The target was a DUF1450 domain-containing protein from Bacillota.

Target sequence: MEIVICQLTLEALDNNLKEYLTQNCADDTVLVAKCIGCCGECASTYVVLVDGDPVVASSREKLLERLHSL

Starting antibody Fv, with heavy (H:) and light (L:) chains each numbered sequentially: VH: EVQLLESGGGLVQPGGSLRLSCAASGFTRSYHTDAWVRQAPGKGLEWVSLLNPYVGKIYYADSVKGRFTISRDNSKNTLFLQMNRLRVEDTAVYFCVRQFFVDFEVRYLWGRGTLVTVSS VL: DIQMTQSPSTLSASVGDRVTMTCRASQTIYSNLAWYQQKPGKAPKLLIYQADTLESGIPSRFSGSGSGTEFTLTISSLQPDDVATYYCQQRYNGFTFGLGTKVEIK

Predicted complex (target, then binder):
């Protein structure tokens, strides 16, 4: 899977999210984009794109659970 | 080819209502942040409302809160703006704007606009 | 709403001049800022998104910079085709626009 993190999420919500996902999703590609289309919500909500589709969660742990269930 | 086409503009009296439509075609994804932006004659751009389906949030400019309602019918791929209790200062060209992606880069497509005139 | 303050409201310069205009947000918007060009009777045209990223097909004489609350659009060598009104837009919470900077040739 290609997992795309918004740069705003890294700047404003969770600056270690890329490393966290890289370590826990070893078979997936983890990328950072300037914008994923979620506007300012990337500053307060975990939103990533997985192969172009949004995955939303309230925490990094919940996000990982949803990514692993794919 | 991606396309947005607004309709439903026209002349209406103060206190009246109009419903604008924006038909979207040529898009392959279903998740889009959509917006309405307006421009009064000879004036600058003013955002009106935004629908962010990623987190299910809707935003309104202070000038239209309680009077305007944005909605979307995904089965018809159509964005709506219900405008109630219209005022003369609501007179403007209303643009539909849609976010979409090309090669993981966000893009925004603007429609051609539909004119709303509020006068007695 | 996040307020966007643009300055100057009007800018006059000669062809070939380097021109700059600014946009200030009432609270941090990080890098969620876009710049548009609009000519009379036409829809706005996107120039810059995410504060500093040039839209495809836009001449390289346009550039953007800034983050947080203060942002700048620069035209490195003003051309006659650049006569227009320029708007900044925040994309952090809602889509608030500045009031515009009108660029004219002396």
């Amino acid at each position: 899977m290609e997992i795309v993190i918004c740069q705003l999420t890294l700047e404003a919500l969770d600056n270690n999210l890329k490393e966290y996902l890289t370590q826990n999703c070893a078979d997936d590609t983890v990328l950072v984009a300037k914008c994923i289309g979620c506007c300012g919500e990337c500053a307060s909500t975990y939103v990533v794109l997985v192969d172009g589709d949004p995955v939303v969660a309230s925490s990094r742990e919940k996000l990982l659970e949803r990514l692993h269930s794919l | 080819e991606v396309q947005l086409l607004e309709s439903g503009g026209g002349l209406v009296q103060p206190g009246g209502s109009l419903r604008l439509s924006c038909a979207a075609s040529g898009f392959t994804r279903s998740y889009h942040t959509d917006a309405w932006v307006r421009q009064a004659p000879g004036k600058g751009l003013e955002w009106v409302s935004l629908l962010n389906p990623y987190v299910g949030k809707i935003y309104y400019a202070d000038s239209v809160k309680g009077r305007f309602t944005i909605s979307r019918d995904n089965s018809k791929n159509t964005l709506f703006l219900q405008m109630n209790r219209l005022r003369v200062e609501d007179t403007a060209v209303y643009f539909c704007v849609r976010q979409f992606f090309v090669d993981f880069e966000v893009r925004y497509l603007w429609g051609r606009g539909t004119l709303v005139t509020v006068s007695s | 709403d996040i307020q966007m303050t643009q300055s100057p409201s009007t800018l006059s310069a000669s062809v070939g001049d380097r021109v700059t205009m600014t946009c200030r947000a009432s609270q941090t918007i990080y890098s969620n800022l876009a710049w548009y060009q609009q000519k009379p009777g036409k829809a706005p045209k996107l120039l810059i998104y995410q504060a500093d990223t040039l839209e495809s097909g836009i001449p390289s004489r346009f550039s953007g910079s800034g983050s947080g609350t203060e942002f700048t659009l620069t035209i490195s060598s003003l051309q006659p085709d650049d006569v227009a009104t320029y708007y900044c837009q925040q994309r952090y919470n809602g889509f608030t626009f500045g009031l515009g900077t009108k660029v004219e040739i002396k």

Every structure and every effect on binding described here was predicted by computation, and none was measured.

Step 1 put phenylalanine in place of L:Tyr30 in CDR-L1, and was expected to reduce affinity relative to the starting design, the initial reference. The tyrosine had rested against the target's helical residues Leu8 and Ala12. Phenylalanine keeps the ring and drops only the hydroxyl, but the mutant could not be placed reliably on the target, so the contacts offered no explanation. The reference stayed.

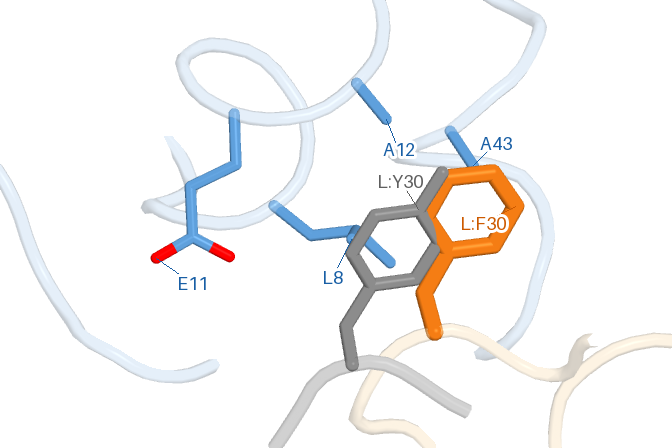
Phenylalanine in place of L:Tyr30 near target Leu8, Glu11, Ala12 and Ala43, with the old side chain gray, the new one orange and the target's residues blue. The close-ups each come from a single predicted structure, whose polar contacts are dashed; the discussion ignores those that don't recur across predictions.

Step 2 combined phenylalanine in place of L:Asp52 with arginine in place of L:Tyr92. Affinity was predicted to fall, and the pair was dropped. L:Asp52 had formed a salt bridge with target Lys34, which phenylalanine cannot do. L:Tyr92, in CDR-L3, had covered target Leu8, Gly40 and Ala43, a nonpolar patch that seems a poor home for a charge, while its backbone hydrogen-bonded to that of Gly40. The new binding geometry was uncertain, and either mutation could have been responsible.

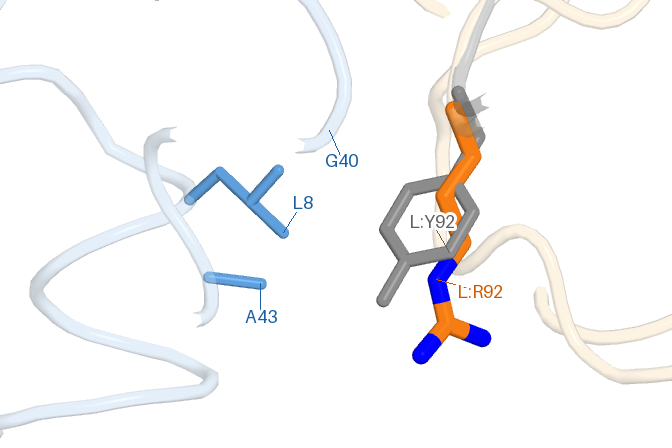
Arginine in place of L:Tyr92, overlaid on the reference pose beside target Leu8, Gly40 and Ala43.

Step 3 introduced proline in place of H:Arg29, leucine in place of H:Gln99, leucine in place of H:Val106 and phenylalanine in place of L:Tyr92. Together they were expected to reduce affinity. In the reference, H:Arg29 only grazed target Leu49 and Gly52, H:Gln99 lay against Gly37, H:Val106 against Cys35, and L:Tyr92 over the Leu8 patch. Proline restricts the backbone and might have disturbed CDR-H1, but with four mutations and no dependable model of the complex, that remained a guess. The set was discarded.

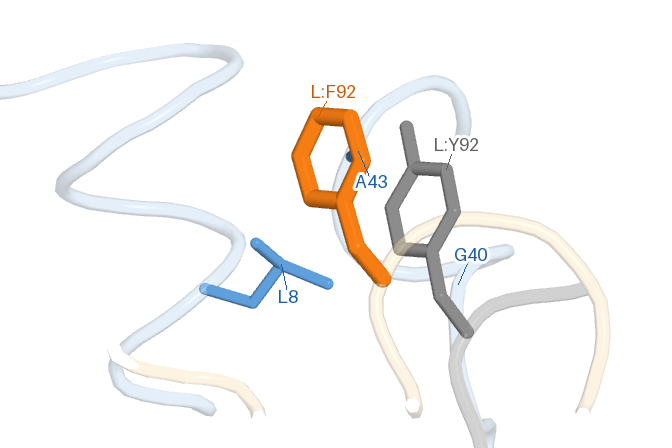
Phenylalanine in place of L:Tyr92, superimposed on the reference pose near target Leu8, Gly40 and Ala43.

In step 4, tyrosines went in place of H:Val55 and H:Lys57, asparagine in place of H:Tyr59 and valine in place of L:Tyr30. The prediction was for weaker binding, so the reference held. All three original CDR-H2 residues had converged on target Glu41: the valine by nonpolar contact, the lysine by contact and a salt bridge, and the tyrosine by a hydrogen bond. Removing the positive charge and shortening the donor plausibly left that carboxylate without partners, though the ring facing Leu8 and Ala12 was removed too. The mutant's pose was too uncertain to check this.

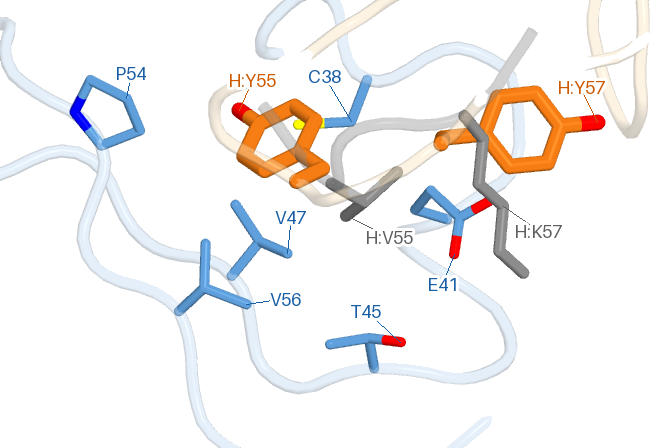
Tyrosines in place of H:Val55 and H:Lys57, with target Cys38, Glu41, Val47 and Val56 among the residues shown.

Step 5 tried arginine in place of H:Thr33 and glutamate in place of H:Gln99. Affinity was expected to stay about the same. The threonine had hydrogen-bonded to the backbone of target Gly37, and the glutamine had lain against the same glycine. No trustworthy pose emerged to show how the two charges were accommodated, and they were not adopted.

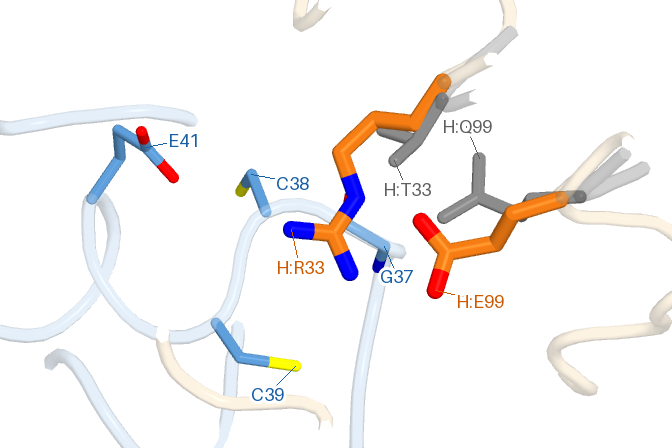
Arginine in place of H:Thr33 and glutamate in place of H:Gln99 beside target Gly37, Cys38, Cys39 and Glu41.

Step 6, threonine in place of L:Arg91, was expected to enhance affinity and became the reference. Both residues made only marginal contact with target Cys39 and Gly40. The difference appeared in CDR-H3, where H:Phe104 gained contacts with Val32 and Ala33 on a target strand. Removing a long, charged side chain with no evident target partner may have let the neighboring loops settle more closely.

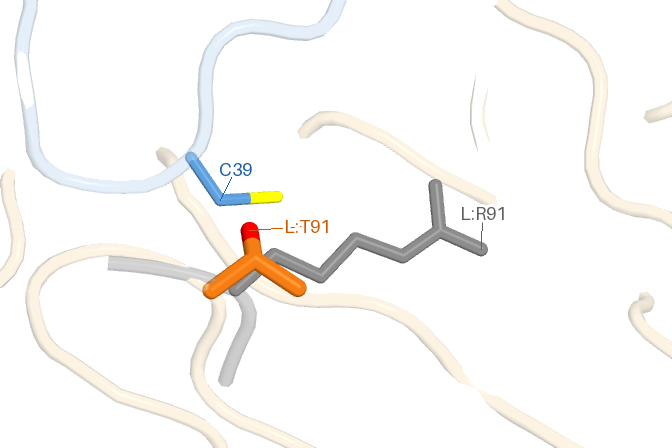
Threonine in place of L:Arg91 next to target Cys39.

Step 7 paired leucine in place of H:Pro53 with leucine in place of H:Val106. A large gain in affinity was predicted, and both mutations entered the reference. Position H:53 had no persistent target contact before or after, and H:Leu106 met target Cys35 as the valine had. In CDR-H2, however, H:Tyr54 now reached target Leu49 and H:Val55 reached Val47. Replacing the proline may have freed that loop to lie against the hydrophobic strand residues, or the longer H:Leu106 may have seated the antibody differently. The two contributions could not be separated.

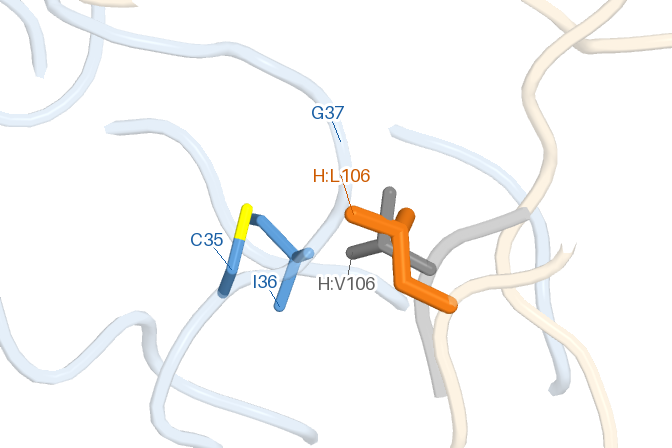
Leucine in place of H:Val106 alongside target Cys35, Ile36 and Gly37.

Step 8 placed asparagine at H:Val55 and methionine at L:Tyr92, which was expected to reduce affinity sharply. The valine had been touching target Glu41 and Val47, and the tyrosine Leu8, Gly40 and Ala43. A polar amide beside Val47 and a flexible chain in place of a flat ring could each have cost nonpolar contact, although the complex was not modelled with enough certainty to tell. Neither was kept.

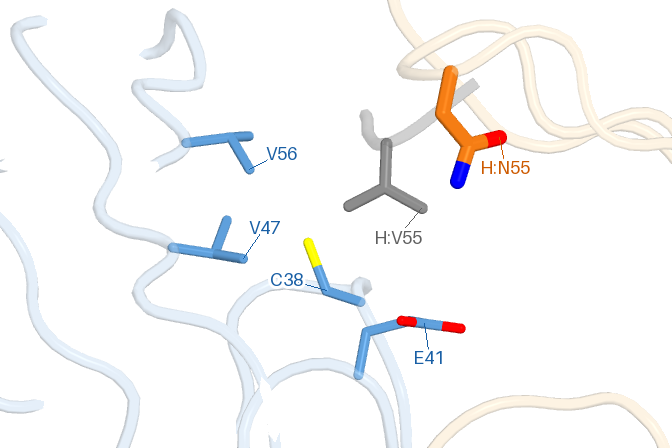
Asparagine in place of H:Val55, overlaid on the reference pose near target Cys38, Glu41, Val47 and Val56.

Step 9 brought proline in place of H:Tyr59, asparagine in place of L:Tyr30, serine in place of L:Asp52 and phenylalanine in place of L:Tyr92. Predicted affinity dropped steeply, leaving the reference unchanged. The first three mutations removed, respectively, a hydrogen-bond donor to target Glu41, the ring against Leu8 and Ala12, and the charge paired with Lys34. The fourth preserved a ring for the Leu8 patch. Losing several anchors at once was a plausible cause, but no reliable pose was available to confirm it.

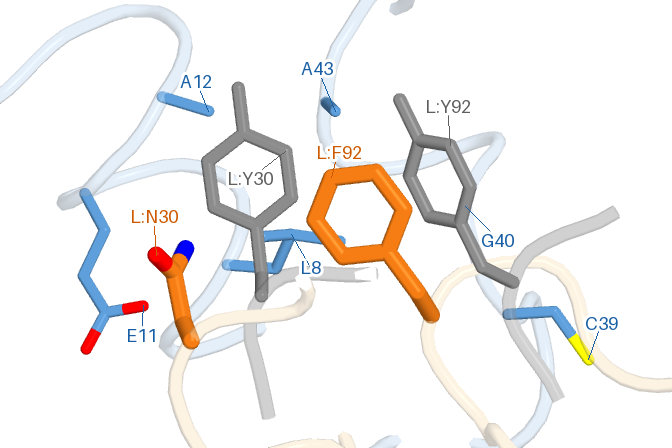
Phenylalanine in place of L:Tyr92 and asparagine in place of L:Tyr30, superimposed on the reference pose near target Leu8, Ala12, Gly40 and Ala43.

Step 10 tested arginine in place of H:Tyr54 and was expected to reduce affinity greatly. The tyrosine had contacted target Gly37, Cys38, Leu49 and Pro54. Arginine retained all but Leu49, added Ile36, and hydrogen-bonded to the backbones of Ile36 and Gly37. Nearby, H:Asn52 gained a hydrogen bond to the Gly37 backbone and H:Val55 a contact with Cys38. The added bonds probably could not repay the loss of the ring and the cost of burying a charge in a largely nonpolar site. The tyrosine stayed.

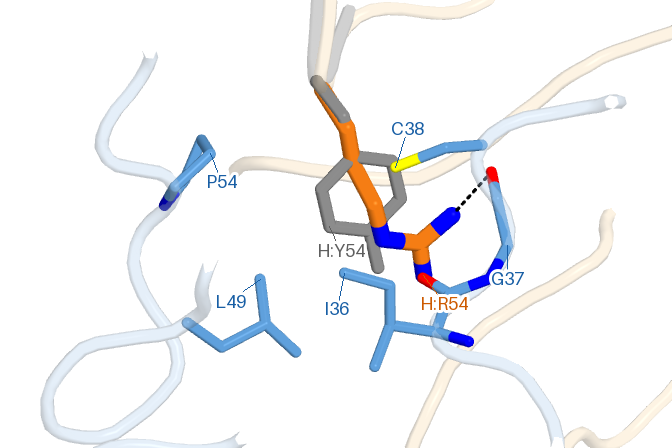
Arginine in place of H:Tyr54 among target Ile36, Gly37, Cys38, Leu49 and Pro54.

Step 11 combined lysine in place of H:Ser30, leucine in place of H:Gln99, tyrosine in place of H:Phe100 and phenylalanine in place of L:Tyr92. The set was expected to enhance affinity, and all four were carried forward. Positions H:30 and H:100 had no lasting target contact in either form. H:Gln99 had by then only brushed target Gly37 and Cys39, and the leucine brushed Cys39 alone. L:Phe92 preserved the tyrosine's contacts and its backbone bond to Gly40, suggesting that the hydroxyl was dispensable. Elsewhere, H:Tyr54 gained a hydrogen bond to the Ile36 backbone, and H:Val55 exchanged Val47 for Val56. No single mutation could be credited. H:Leu99, L:Phe92 and H:Leu106 had all been part of step 3, a reminder that a rejected set does not rule out its members.

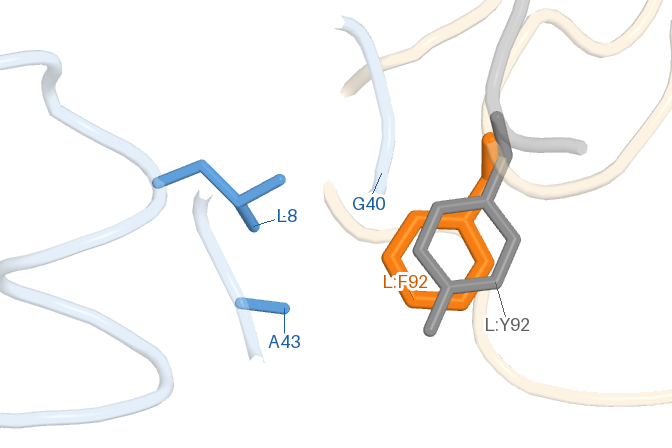
Phenylalanine in place of L:Tyr92 against target Leu8, Gly40 and Ala43.

Step 12 put methionine in place of H:Thr33, asparagine in place of H:Tyr59, valine in place of H:Leu106 and tryptophan in place of L:Phe92. Lower affinity was predicted, and the set was not retained. H:Met33 lay against target Cys38 and Cys39 but gave up the hydrogen bond to Gly37, while H:Asn59 no longer engaged Glu41. H:Val106 touched Ile36 and Gly37 as well as Cys35, and L:Trp92 kept the phenylalanine's contacts. H:Phe104 also gained Val32, and L:Gln50 a backbone hydrogen bond with Lys34. The two lost hydrogen bonds may have outweighed these additions, though neither loss was tested alone.

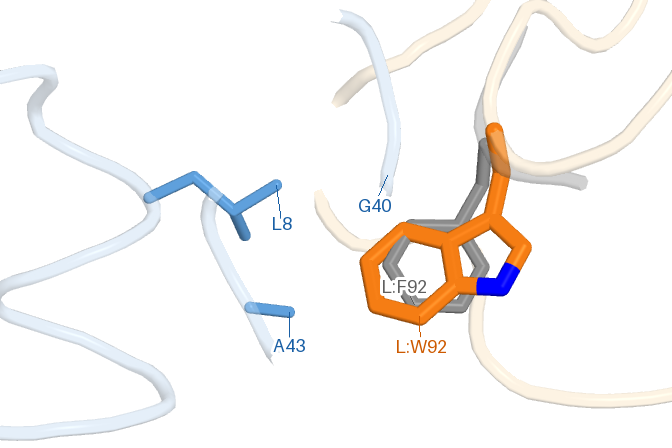
Tryptophan in place of L:Phe92 beside target Leu8, Gly40 and Ala43.

With tryptophan in place of H:Leu106, step 13 was expected to reduce affinity by a wide margin. The tryptophan still met target Cys35, and H:Tyr31 picked up Asp53, but H:Tyr54 lost its bond to the Ile36 backbone and H:Val55 lost Val56. The bulky indole seemed to shift the antibody on the target, loosening CDR-H2. Leucine remained in the reference.

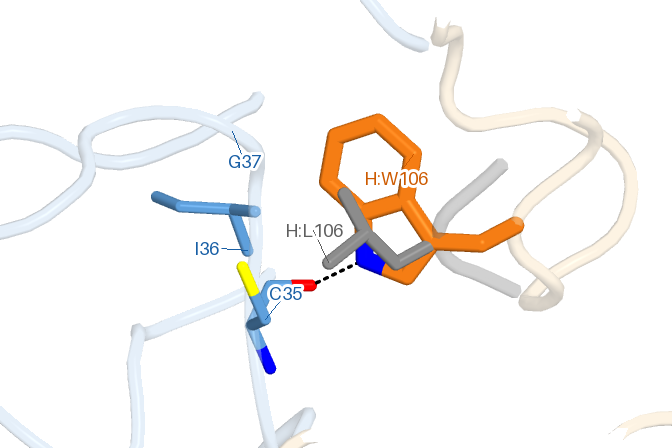
Tryptophan in place of H:Leu106 near target Cys35, Ile36 and Gly37.

Step 14 tried asparagine in place of L:Phe92. It was expected to reduce affinity and was set aside. The backbone hydrogen bond to target Gly40 survived, as it needs no particular side chain, but the packing against Leu8, Gly40 and Ala43 disappeared. This single mutation suggested that the ring's nonpolar surface made a contribution of its own.

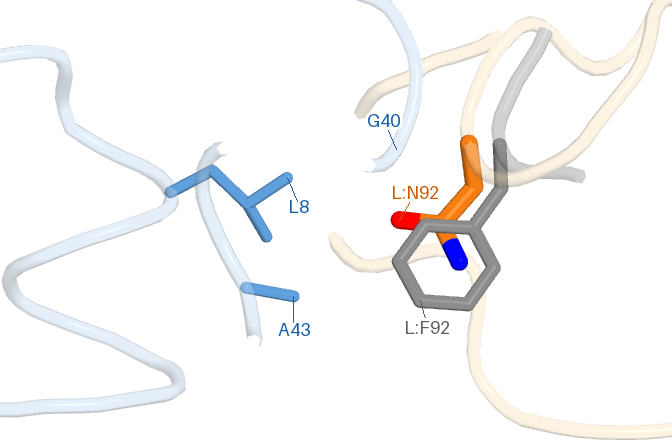
Asparagine in place of L:Phe92 facing target Leu8, Gly40 and Ala43.

Step 15, valine in place of L:Thr91, left predicted affinity essentially unchanged, and the threonine was kept. The two similarly shaped side chains both just skimmed target Cys39 and Gly40. The gain in step 6 therefore probably came from removing the arginine's bulk or charge, with little owed to the threonine's hydroxyl.

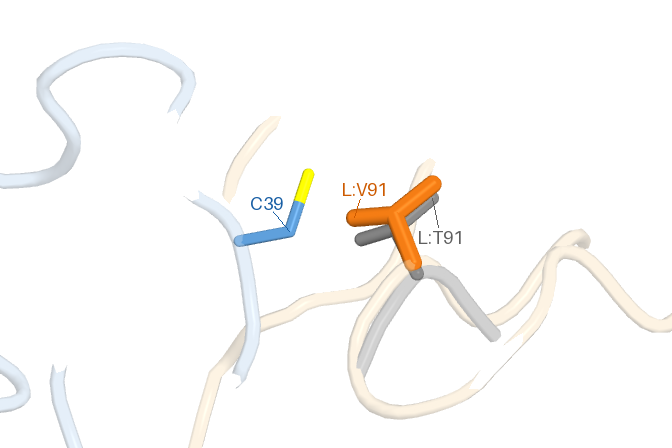
Valine in place of L:Thr91 next to target Cys39.

The best design overall was the reference from step 11, carrying H:Lys30, H:Leu53, H:Leu99, H:Tyr100, H:Leu106, L:Thr91 and L:Phe92. It was predicted to bind far more strongly than the starting design, with moderate confidence in the modelled interface.

Final sequence: VH: EVQLLESGGGLVQPGGSLRLSCAASGFTRKYHTDAWVRQAPGKGLEWVSLLNLYVGKIYYADSVKGRFTISRDNSKNTLFLQMNRLRVEDTAVYFCVRLYFVDFELRYLWGRGTLVTVSS VL: DIQMTQSPSTLSASVGDRVTMTCRASQTIYSNLAWYQQKPGKAPKLLIYQADTLESGIPSRFSGSGSGTEFTLTISSLQPDDVATYYCQQTFNGFTFGLGTKVEIK

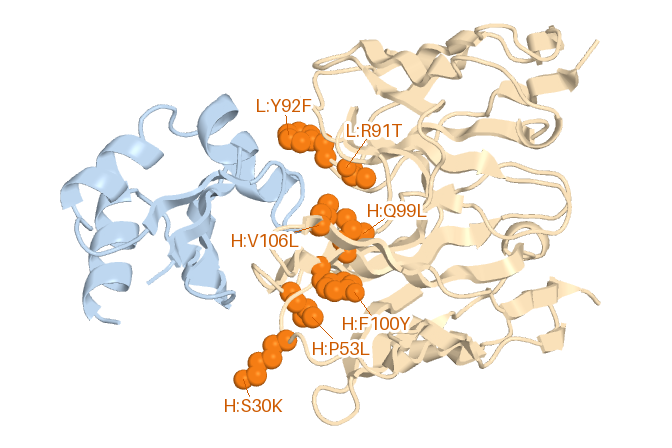
The whole final complex, with the target pale blue, the binder pale orange and the side chains that differ from the start as orange spheres.

For this target, the predictions favored a binder that surrounds the loop from Lys34 to Cys39 and covers the nonpolar surfaces on either side. Aromatic rings suited H:54, against target Gly37, Cys38, Leu49 and Pro54, and L:92, against Leu8, Gly40 and Ala43, where phenylalanine was sufficient. Tyrosine was preferred at L:30, facing Leu8 and Ala12. H:Phe101 and H:Phe104, never mutated, covered the target surface around Val4 and Ala33. Moderately sized aliphatic residues fitted H:55 and H:106, and a small uncharged one fitted L:91. Leucine at H:53 accompanied the largest predicted gain without a steady contact of its own.

The favored design also kept its polar partners: H:Lys57 and H:Tyr59 for target Glu41, L:Asp52 and L:Thr53 for Lys34, and H:Thr33, H:Asn52 and H:Tyr54 for the loop backbone. Support for most of these came only from the modelled contacts or from combined mutations. The predictions argued against arginine at H:54 or L:91, tryptophan at H:106, a small polar residue at L:92, and sets of mutations that strip Glu41 or Lys34 of their partners.